The target is a DUF465 domain-containing protein from Rhodobacterales.

Target sequence: MTTTRMTKGNSASVQARIAALRTRHADLEAQIDNEHGRPLPSAGRLRALKARKLMLKDEMAYYDGVLRTLANLDSDSSRGAA

Starting binder sequence: MSEKEELKEELRDPIKPLIQDIKGLIDKLAYIKSGAEKGEGPSKKEEAIIKILEGMIAHDLRIIRKIKKQMEELQ

Modelled complex:
Amino acid sequence: MTTTRMTKGNSASVQARIAALRTRHADLEAQIDNEHGRPLPSAGRLRALKARKLMLKDEMAYYDGVLRTLANLDSDSSRGAA
Amino acid sequence: MSEKEELKEELRDPIKPLIQDIKGLIDKLAYIKSGAEKGEGPSKKEEAIIKILEGMIAHDLRIIRKIKKQMEELQ
């Protein structure tokens, strides 16, 4: 009962985290595009923005794996609890 | 503000949400553990959830360390 509620709450929390990461990733893409369009783009800024974008991709992949683990726990609990 | 200082600020920006996420995860752990206050310990499913939450905290801490290292490289 409490455990089932915690699993669903944790999945929602992880999904919200992924959505926030996706928003940051899109913001970084916009910043990279904006820098590219400048008369004198900064190579240093572009490198830093692209490195952060890759870090966000790694974060999203990690939390996607967490969602799968939580889904497996919920599925096992549903089968076993019957 | 110089371009280098602007980049440092942008790198620092995700640290605050990560710390907030860690605090929320710690609160969730405390809630689950308070349910086990009778000395029986957590159930198998609660143990699995605890390990997941602890892993998320460790992962967020690793991200913060990577960001701080990247900021040091801009010094």
């Amino acid at each position: 009962m409490t455990t089932t509620r915690m699993t669903k709450g944790n999945s929602a929390s992880v999904q919200a985290r992924i959505a926030a990461l996706r928003t940051r990733h899109a913001d970084l893409e916009a910043q990279i595009d904006n820098e590219h369009g400048r008369p004198l783009p900064s190579a240093g800024r572009l490198r830093a923005l692209k490195a952060r974008k890759l870090m966000l991709k790694d974060e999203m992949a990690y939390y996607d794996g967490v969602l799968r683990t939580l889904a497996n726990l919920d599925s096992d609990s549903s089968r076993g609890a019957a | 503000m110089s371009e280098k200082e602007e980049l440092k600020e942008e790198l620092r920006d995700p640290i605050k949400p990560l710390i907030q996420d860690i605090k929320g995860l710690i609160d969730k752990l405390a809630y689950i553990k308070s349910g086990a206050e009778k000395g029986e310990g957590p159930s198998k499913k609660e143990e699995a959830i605890i390990k997941i939450l602890e892993g998320m905290i460790a992962h967020d801490l690793r991200i913060i360390r990577k960001i701080k290292k990247q900021m040091e490289e801009l010094q």

All structures and outcomes described here come from computer predictions, not measurements.

## Candidate 1

What happens when the starting binder takes L18E in helix 1 and I52F in helix 2?

It ranks far worse, and both swaps are dropped. Binder Leu18 originally grazes target Arg17, while binder Ile52 rests against target Thr69 and Leu70. A phenyl ring may be too bulky there, but the new complex cannot be modelled reliably, and either swap could be responsible.

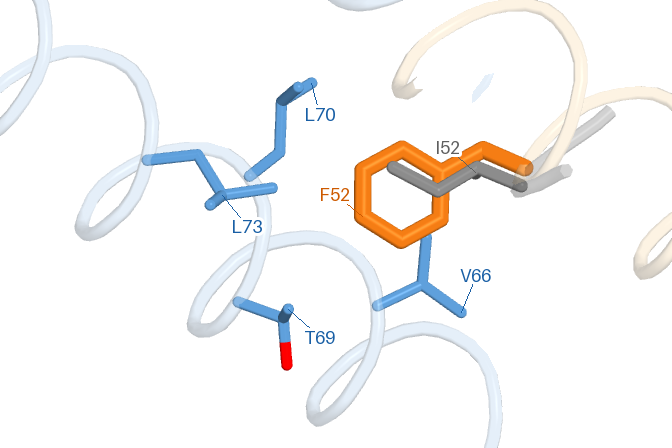
I52F with target Val66, Thr69, Leu70 and Leu73, showing the old side chain in gray, the new in orange and the target's residues in blue. Each close-up shows one of several predicted models, with close polar atoms joined by dashes; the text counts only contacts that most of the models share.

## Candidate 2

Does shifting a side-chain branch in helix 2, with L53I, matter?

Computed binding hardly moves, so leucine stays. Both isomers only brush target Asn10, which may explain the tolerance. Elsewhere, binder Asp13 loses its salt bridge to target Arg24 at no evident cost.

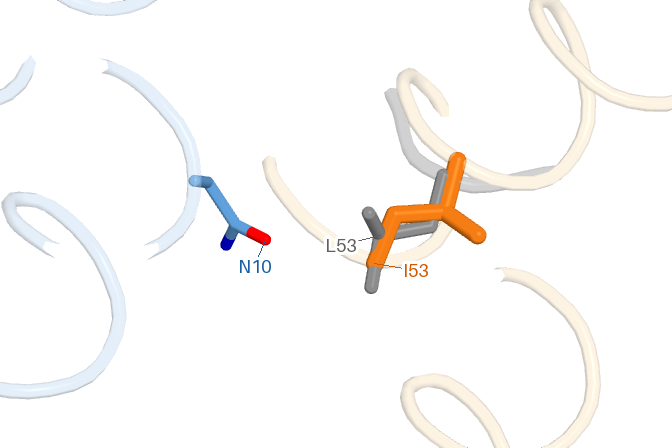
L53I beside target Asn10.

## Candidate 3

How does the binder fare with Y31D in helix 1 and G55I in helix 2?

The calculation strongly disfavors the pair, which is discarded. Binder Tyr31 has no consistent partner, whereas the backbone of binder Gly55 hydrogen-bonds to target Tyr62. Glycine may permit a close approach that isoleucine blocks, though there is no trustworthy model of this candidate to check.

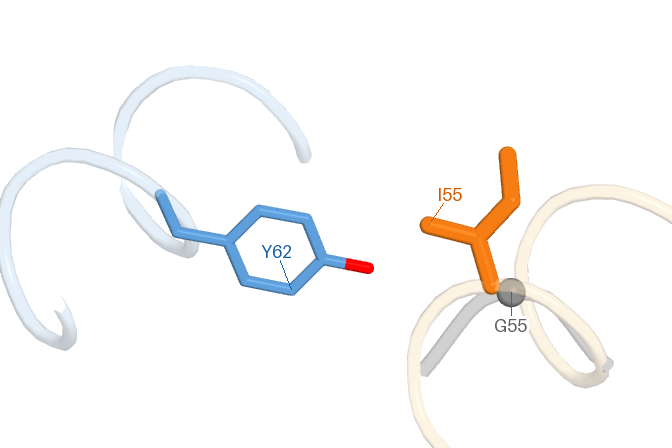
G55I beside target Tyr62.

## Candidate 4

What does removing a positive charge near the start of helix 1, with K4T, do?

The predicted effect is neutral, and the swap is not kept. Neither lysine nor threonine holds a lasting contact with the target, so the interface appears not to need this charge.

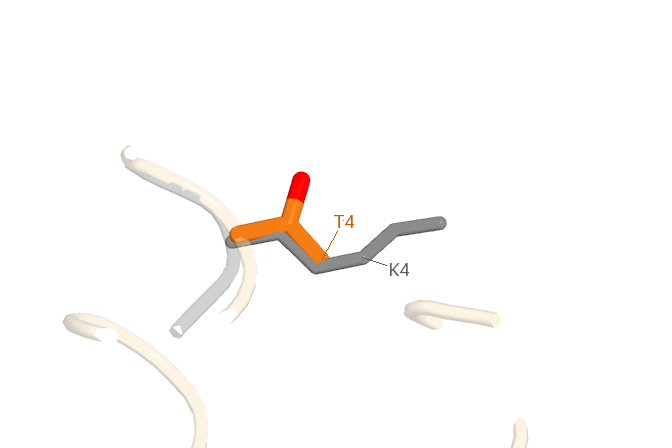
K4T, with no target residue near enough to draw.

## Candidate 5

Do E3L and L7M, a turn apart in helix 1, alter the ranking?

It stays about level, and neither is adopted. Binder Glu3 hydrogen-bonds to target Ser42 but lies near the like-charged target Glu35. Leucine removes both the bond and the repulsion, which might offset each other. Binder position 7 trades contact with target Arg45 for target Gly44.

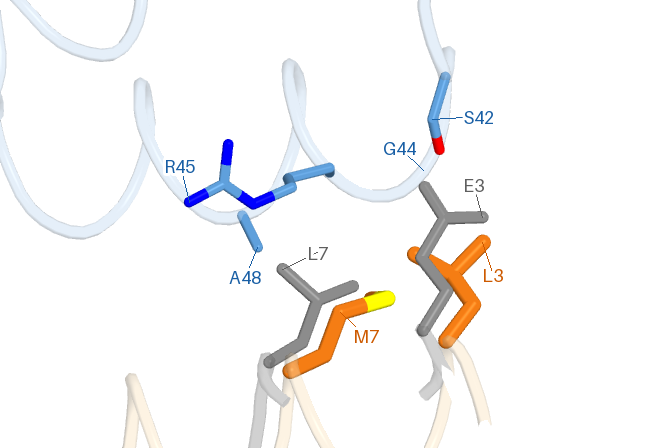
L7M and E3L with target Ser42, Gly44, Arg45 and Ala48.

## Candidate 6

What if E6D shortens an acidic side chain in helix 1?

Computed binding is essentially unchanged, leaving the starting binder as the best design so far. Binder Glu6 only just reaches target Arg45, so the shorter aspartate probably forfeits little by losing touch. Binder Gln70 also gains a hydrogen bond to the backbone of target Ala48.

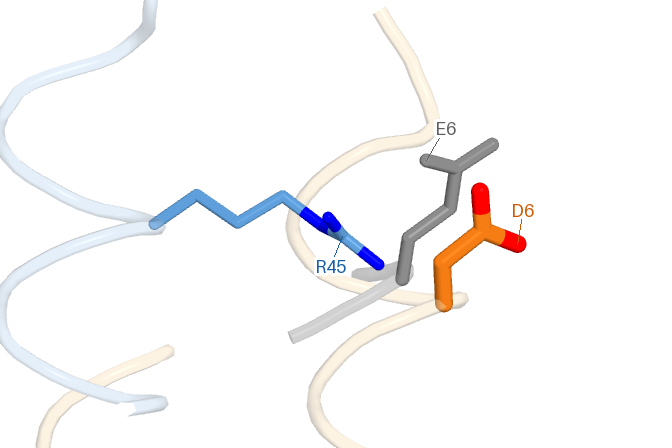
E6D near target Arg45.

## Candidate 7

What follows when E10Q and D21L remove two negative charges from helix 1?

The candidate ranks better and becomes the best design so far. Binder Glu10 has a salt bridge with target Arg45 and a backbone hydrogen bond to target Arg52; glutamine instead lightly touches target Gln31, Arg45 and Leu49. Binder Leu21 lies against target Arg17, as the aspartate does, and may suit the arginine's hydrocarbon stem. The contacts do not clearly explain the gain, and neither swap can take sole credit.

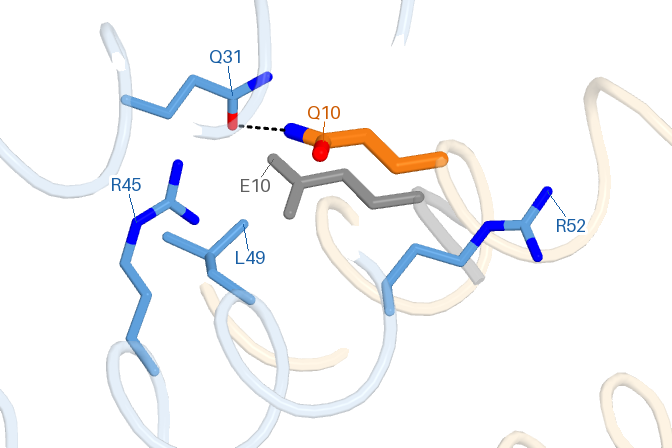
E10Q among target Gln31, Arg45, Leu49 and Arg52.

## Candidate 8

How does this new design respond to Q10W in helix 1 and M56I in helix 2?

Computed binding goes down sharply, and both are rejected. Binder Gln10 makes only light contacts, but binder Met56 nestles among target Val14, Tyr63 and Val66. Branched isoleucine may fit poorly where flexible methionine sits, or tryptophan may crowd its neighbors. With no dependable placement for the candidate, the cause remains open.

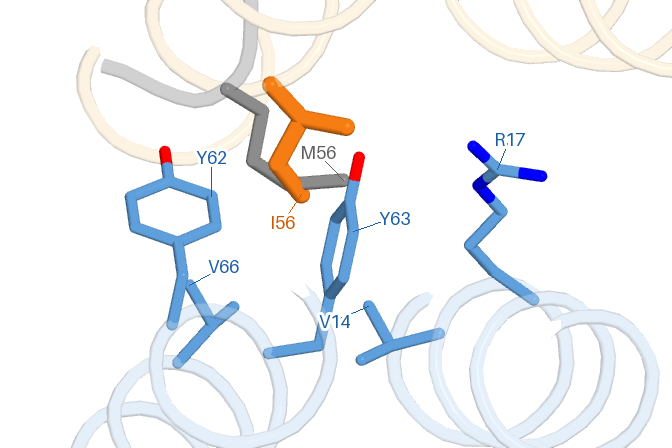
M56I among target Val14, Arg17, Tyr62, Tyr63 and Val66.

## Candidate 9

Does I52L, exchanging isomers in helix 2, make a difference?

Yes, it ranks worse, so isoleucine stays. Leucine retains the contacts with target Thr69 and Leu70 and adds target Val66, and binder Lys45 gains target Leu73. However, binder His59 no longer leans on target Glu59. The different branching may shift how the helix is seated.

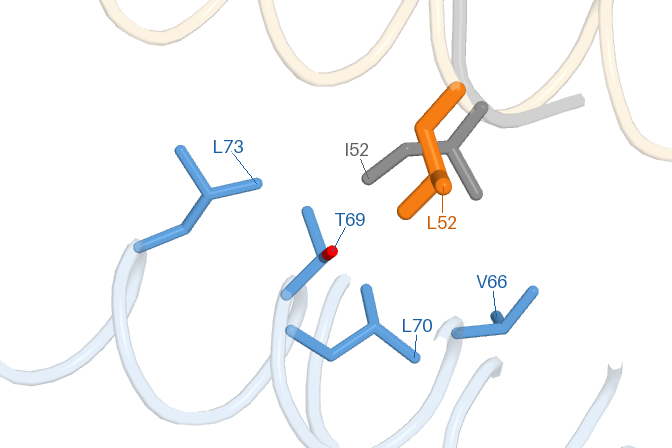
I52L with target Val66, Thr69, Leu70 and Leu73.

## Candidate 10

What comes of enlarging two small helix 2 residues with A48L and G55F?

The predicted effect is strongly negative, and the pair is abandoned. Binder Ala48 sits against target Leu73, and binder Gly55 bonds through its backbone to target Tyr62. After the swaps, no convincing bound arrangement emerges. As in candidate 3, added bulk may hold the helices apart, although neither candidate isolates position 55.

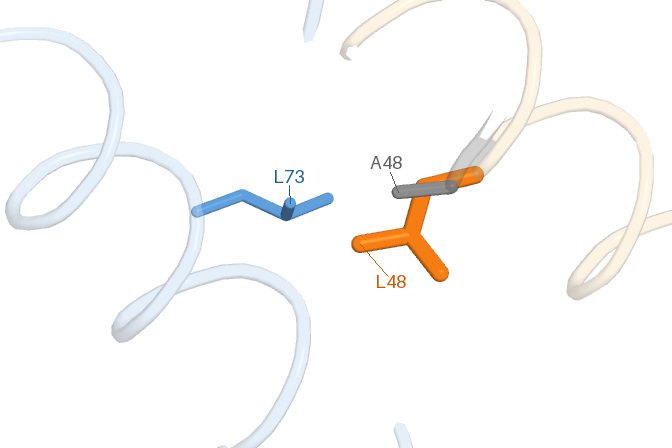
A48L beside target Leu73.

## Candidate 11

Do two aspartates in helix 1, from E3D and P17D, shift computed binding?

Not appreciably, and neither is carried forward. Binder Asp17 forms a salt bridge with target Arg24, where proline has no steady contact. Meanwhile, shortening binder Glu3 gives up its hydrogen bond to target Ser42 and its contact with target Arg45. Gain and loss may cancel.

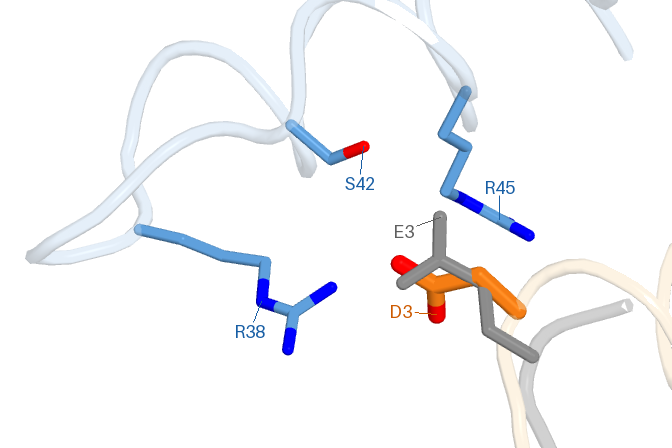
E3D with target Arg38, Ser42 and Arg45.

## Candidate 12

Where do E3A in helix 1 and I49Y in helix 2 leave the design?

It ranks much worse, so both are set aside. Alanine cannot make binder Glu3's side-chain bond to target Ser42, and tyrosine may be too large where binder Ile49 meets target Met6. The candidate's modelled position is too uncertain to distinguish these explanations.

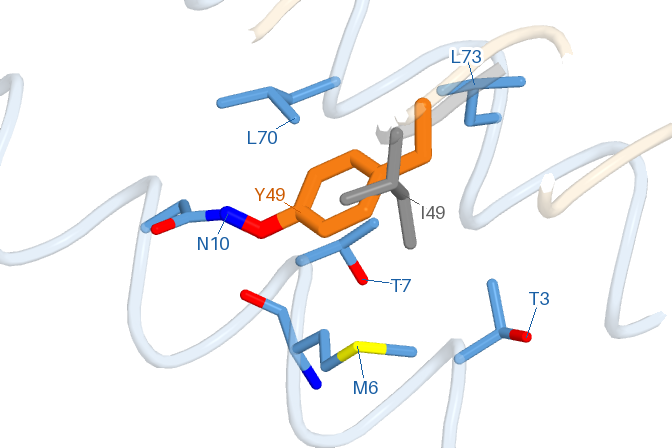
I49Y among target Thr3, Met6, Thr7, Asn10, Leu70 and Leu73.

## Candidate 13

What does trimming one carbon from helix 2, with I63V, do?

Computed binding goes up, and Val63 joins Gln10 and Leu21 in the best design so far. Both isoleucine and valine lie against target Glu59, while binder Lys45 picks up target Leu73. The smaller side chain may let the helix settle more comfortably. That added contact also appears in candidates 9 and 11, so it cannot by itself explain the gain.

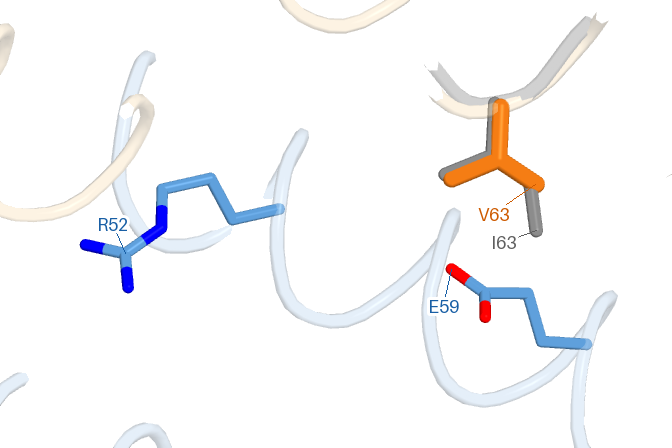
I63V with target Arg52 and Glu59.

## Candidate 14

How does the calculation treat L18D in helix 1 with Q70L in helix 2?

It disfavors them, and they are dropped. Both positions go from glancing to closer contact: binder Asp18 forms a salt bridge with target Arg17, and binder Leu70 rests on target Ala51 and Arg52. But the aspartate also approaches the negative target Glu59, and binder Glu3 and Glu6 lose their hold on target Arg45. These costs may outweigh the gains.

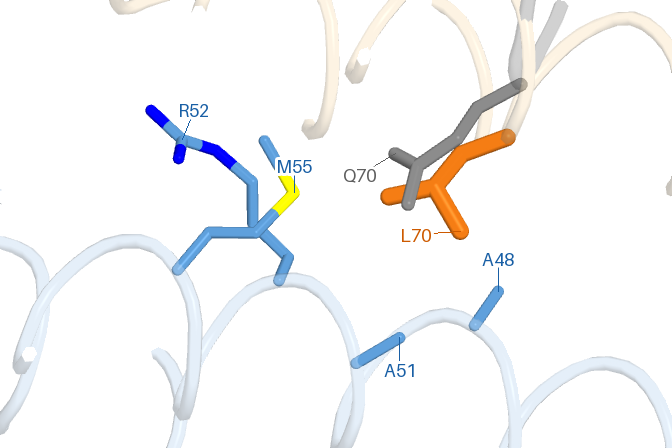
Q70L with target Ala48, Ala51, Arg52 and Met55.

## Candidate 15

What about L21A in helix 1 together with Q70E in helix 2?

The ranking is much the same, and neither is kept. Binder Ala21 only skims target Arg17, where leucine sits snugly, and binder position 70 still just grazes target Met55. Binder Ile49 gains contact with target Met6 and Thr7, perhaps compensating.

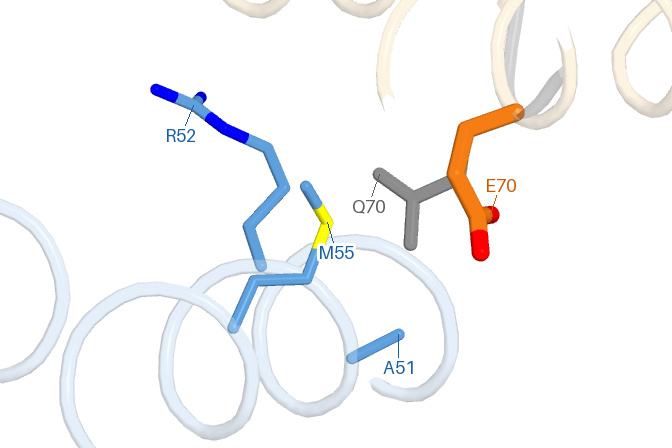
Q70E near target Ala51, Arg52 and Met55.

## Candidate 16

Is the early part of helix 2 sensitive to K45H and I49V?

Computed binding holds steady, and the best design so far stands. Binder His45 keeps lysine's contacts with target Thr3 and Leu73, but hydrogen-bonds to target Thr7 instead of Ser77 and the Leu73 backbone. Binder Val49 meets target Met6 more fully than isoleucine does. The two arrangements seem comparable.

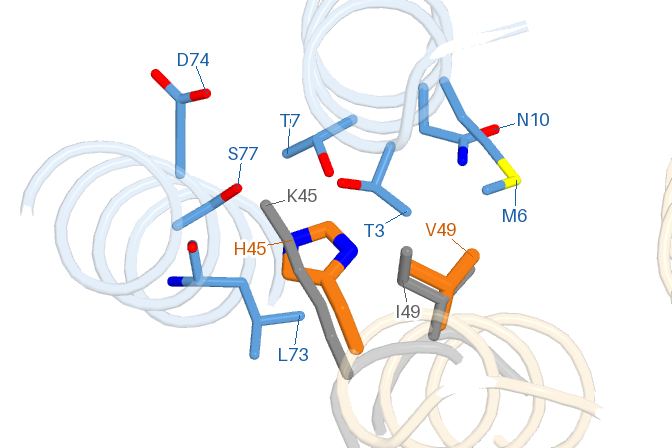
K45H and I49V with target residues including Thr3, Met6, Thr7, Leu73 and Ser77.

## Candidate 17

What happens when E3L in helix 1 is paired with L53M in helix 2?

The candidate ranks far worse and is discarded. Binder Leu3 keeps contact with target Arg45 but lacks glutamate's bond to target Ser42, while binder Met53, like leucine, merely brushes target Asn10. Elsewhere, binder Lys28, Met56 and Asp60 lose interactions with target Asn10, Val14 and Arg17, respectively. Since E3L is tolerated in candidate 5, methionine may be disturbing its neighbors, but the backgrounds differ.

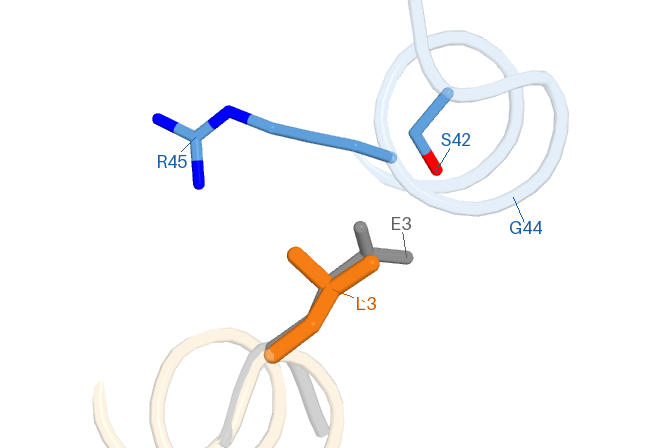
E3L with target Ser42, Gly44 and Arg45.

## Candidate 18

How do P14D in helix 1 and H59Q in helix 2 affect the prediction?

The effect is positive, and both swaps are carried forward. Binder Pro14 hardly reaches target Arg24, whereas aspartate forms salt bridges with target Arg24 and Arg52. Binder Gln59 keeps histidine's contact with target Tyr62 but not with target Glu59. Binder Gln10 also gains a hydrogen bond to target Arg24, while binder Asp60 loses its bridge to target Arg17. An acid between two arginines is a plausible source of the gain, though the swaps are not tested separately.

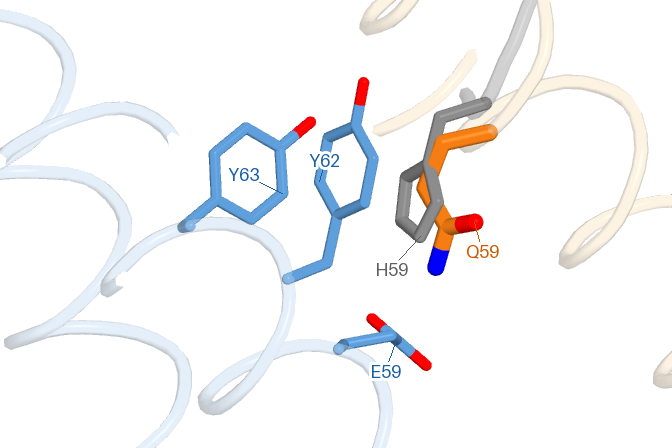
H59Q with target Glu59, Tyr62 and Tyr63.

## Candidate 19

Do E3P and K4T, at the start of helix 1, change anything?

The design ranks about the same, so neither is adopted. Proline loses binder Glu3's bond to target Ser42 and only grazes target Arg45, but escapes the like charge of target Glu35. Binder position 4 remains without a partner. Proline is often tolerated in a helix's first turn, which may apply here.

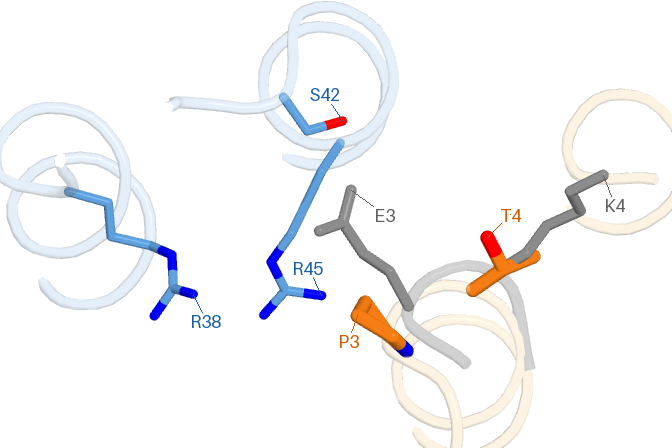
E3P and K4T near target Arg38, Ser42 and Arg45.

## The resulting design

The best design overall is candidate 18, which carries E10Q, P14D, D21L, H59Q and I63V. It ranks far better than the start, and its interface is predicted with confidence.

Final binder sequence: MSEKEELKEQLRDDIKPLIQLIKGLIDKLAYIKSGAEKGEGPSKKEEAIIKILEGMIAQDLRVIRKIKKQMEELQ

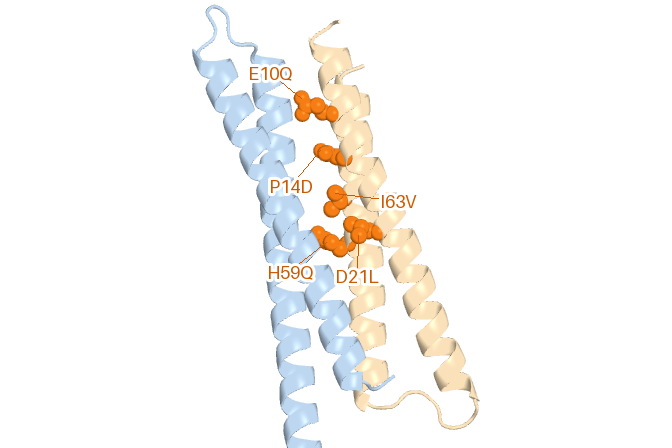
The whole final complex, with the target pale blue, the binder pale orange and the side chains that differ from the start as orange spheres.

## What this target wants

Along helix 2, the predictions favor closely fitted nonpolar residues: binder Ala48 on target Leu73, binder Ile49 on target Met6, binder Ile52 on target Thr69 and Leu70, and binder Met56 on target Tyr63 and Val66. Binder Gly55 and Gln59 meet target Tyr62. The clearest preferences, from single swaps, are isoleucine over leucine at binder position 52 and valine over isoleucine at 63.

Along helix 1, they favor residues that complement the target's arginines: binder Asp14 between target Arg24 and Arg52, neutral binder Gln10 bonding to target Arg24 and Gln31, and binder Leu21 along target Arg17. Each comes from a paired swap, so its individual worth is uncertain.

The predictions caution against bulky residues at binder positions 48, 49, 52 and 55, against Trp10, Met53 or Ile56 in the binder, and against an acid at binder position 18 near target Glu59, though these warnings also rest on paired swaps.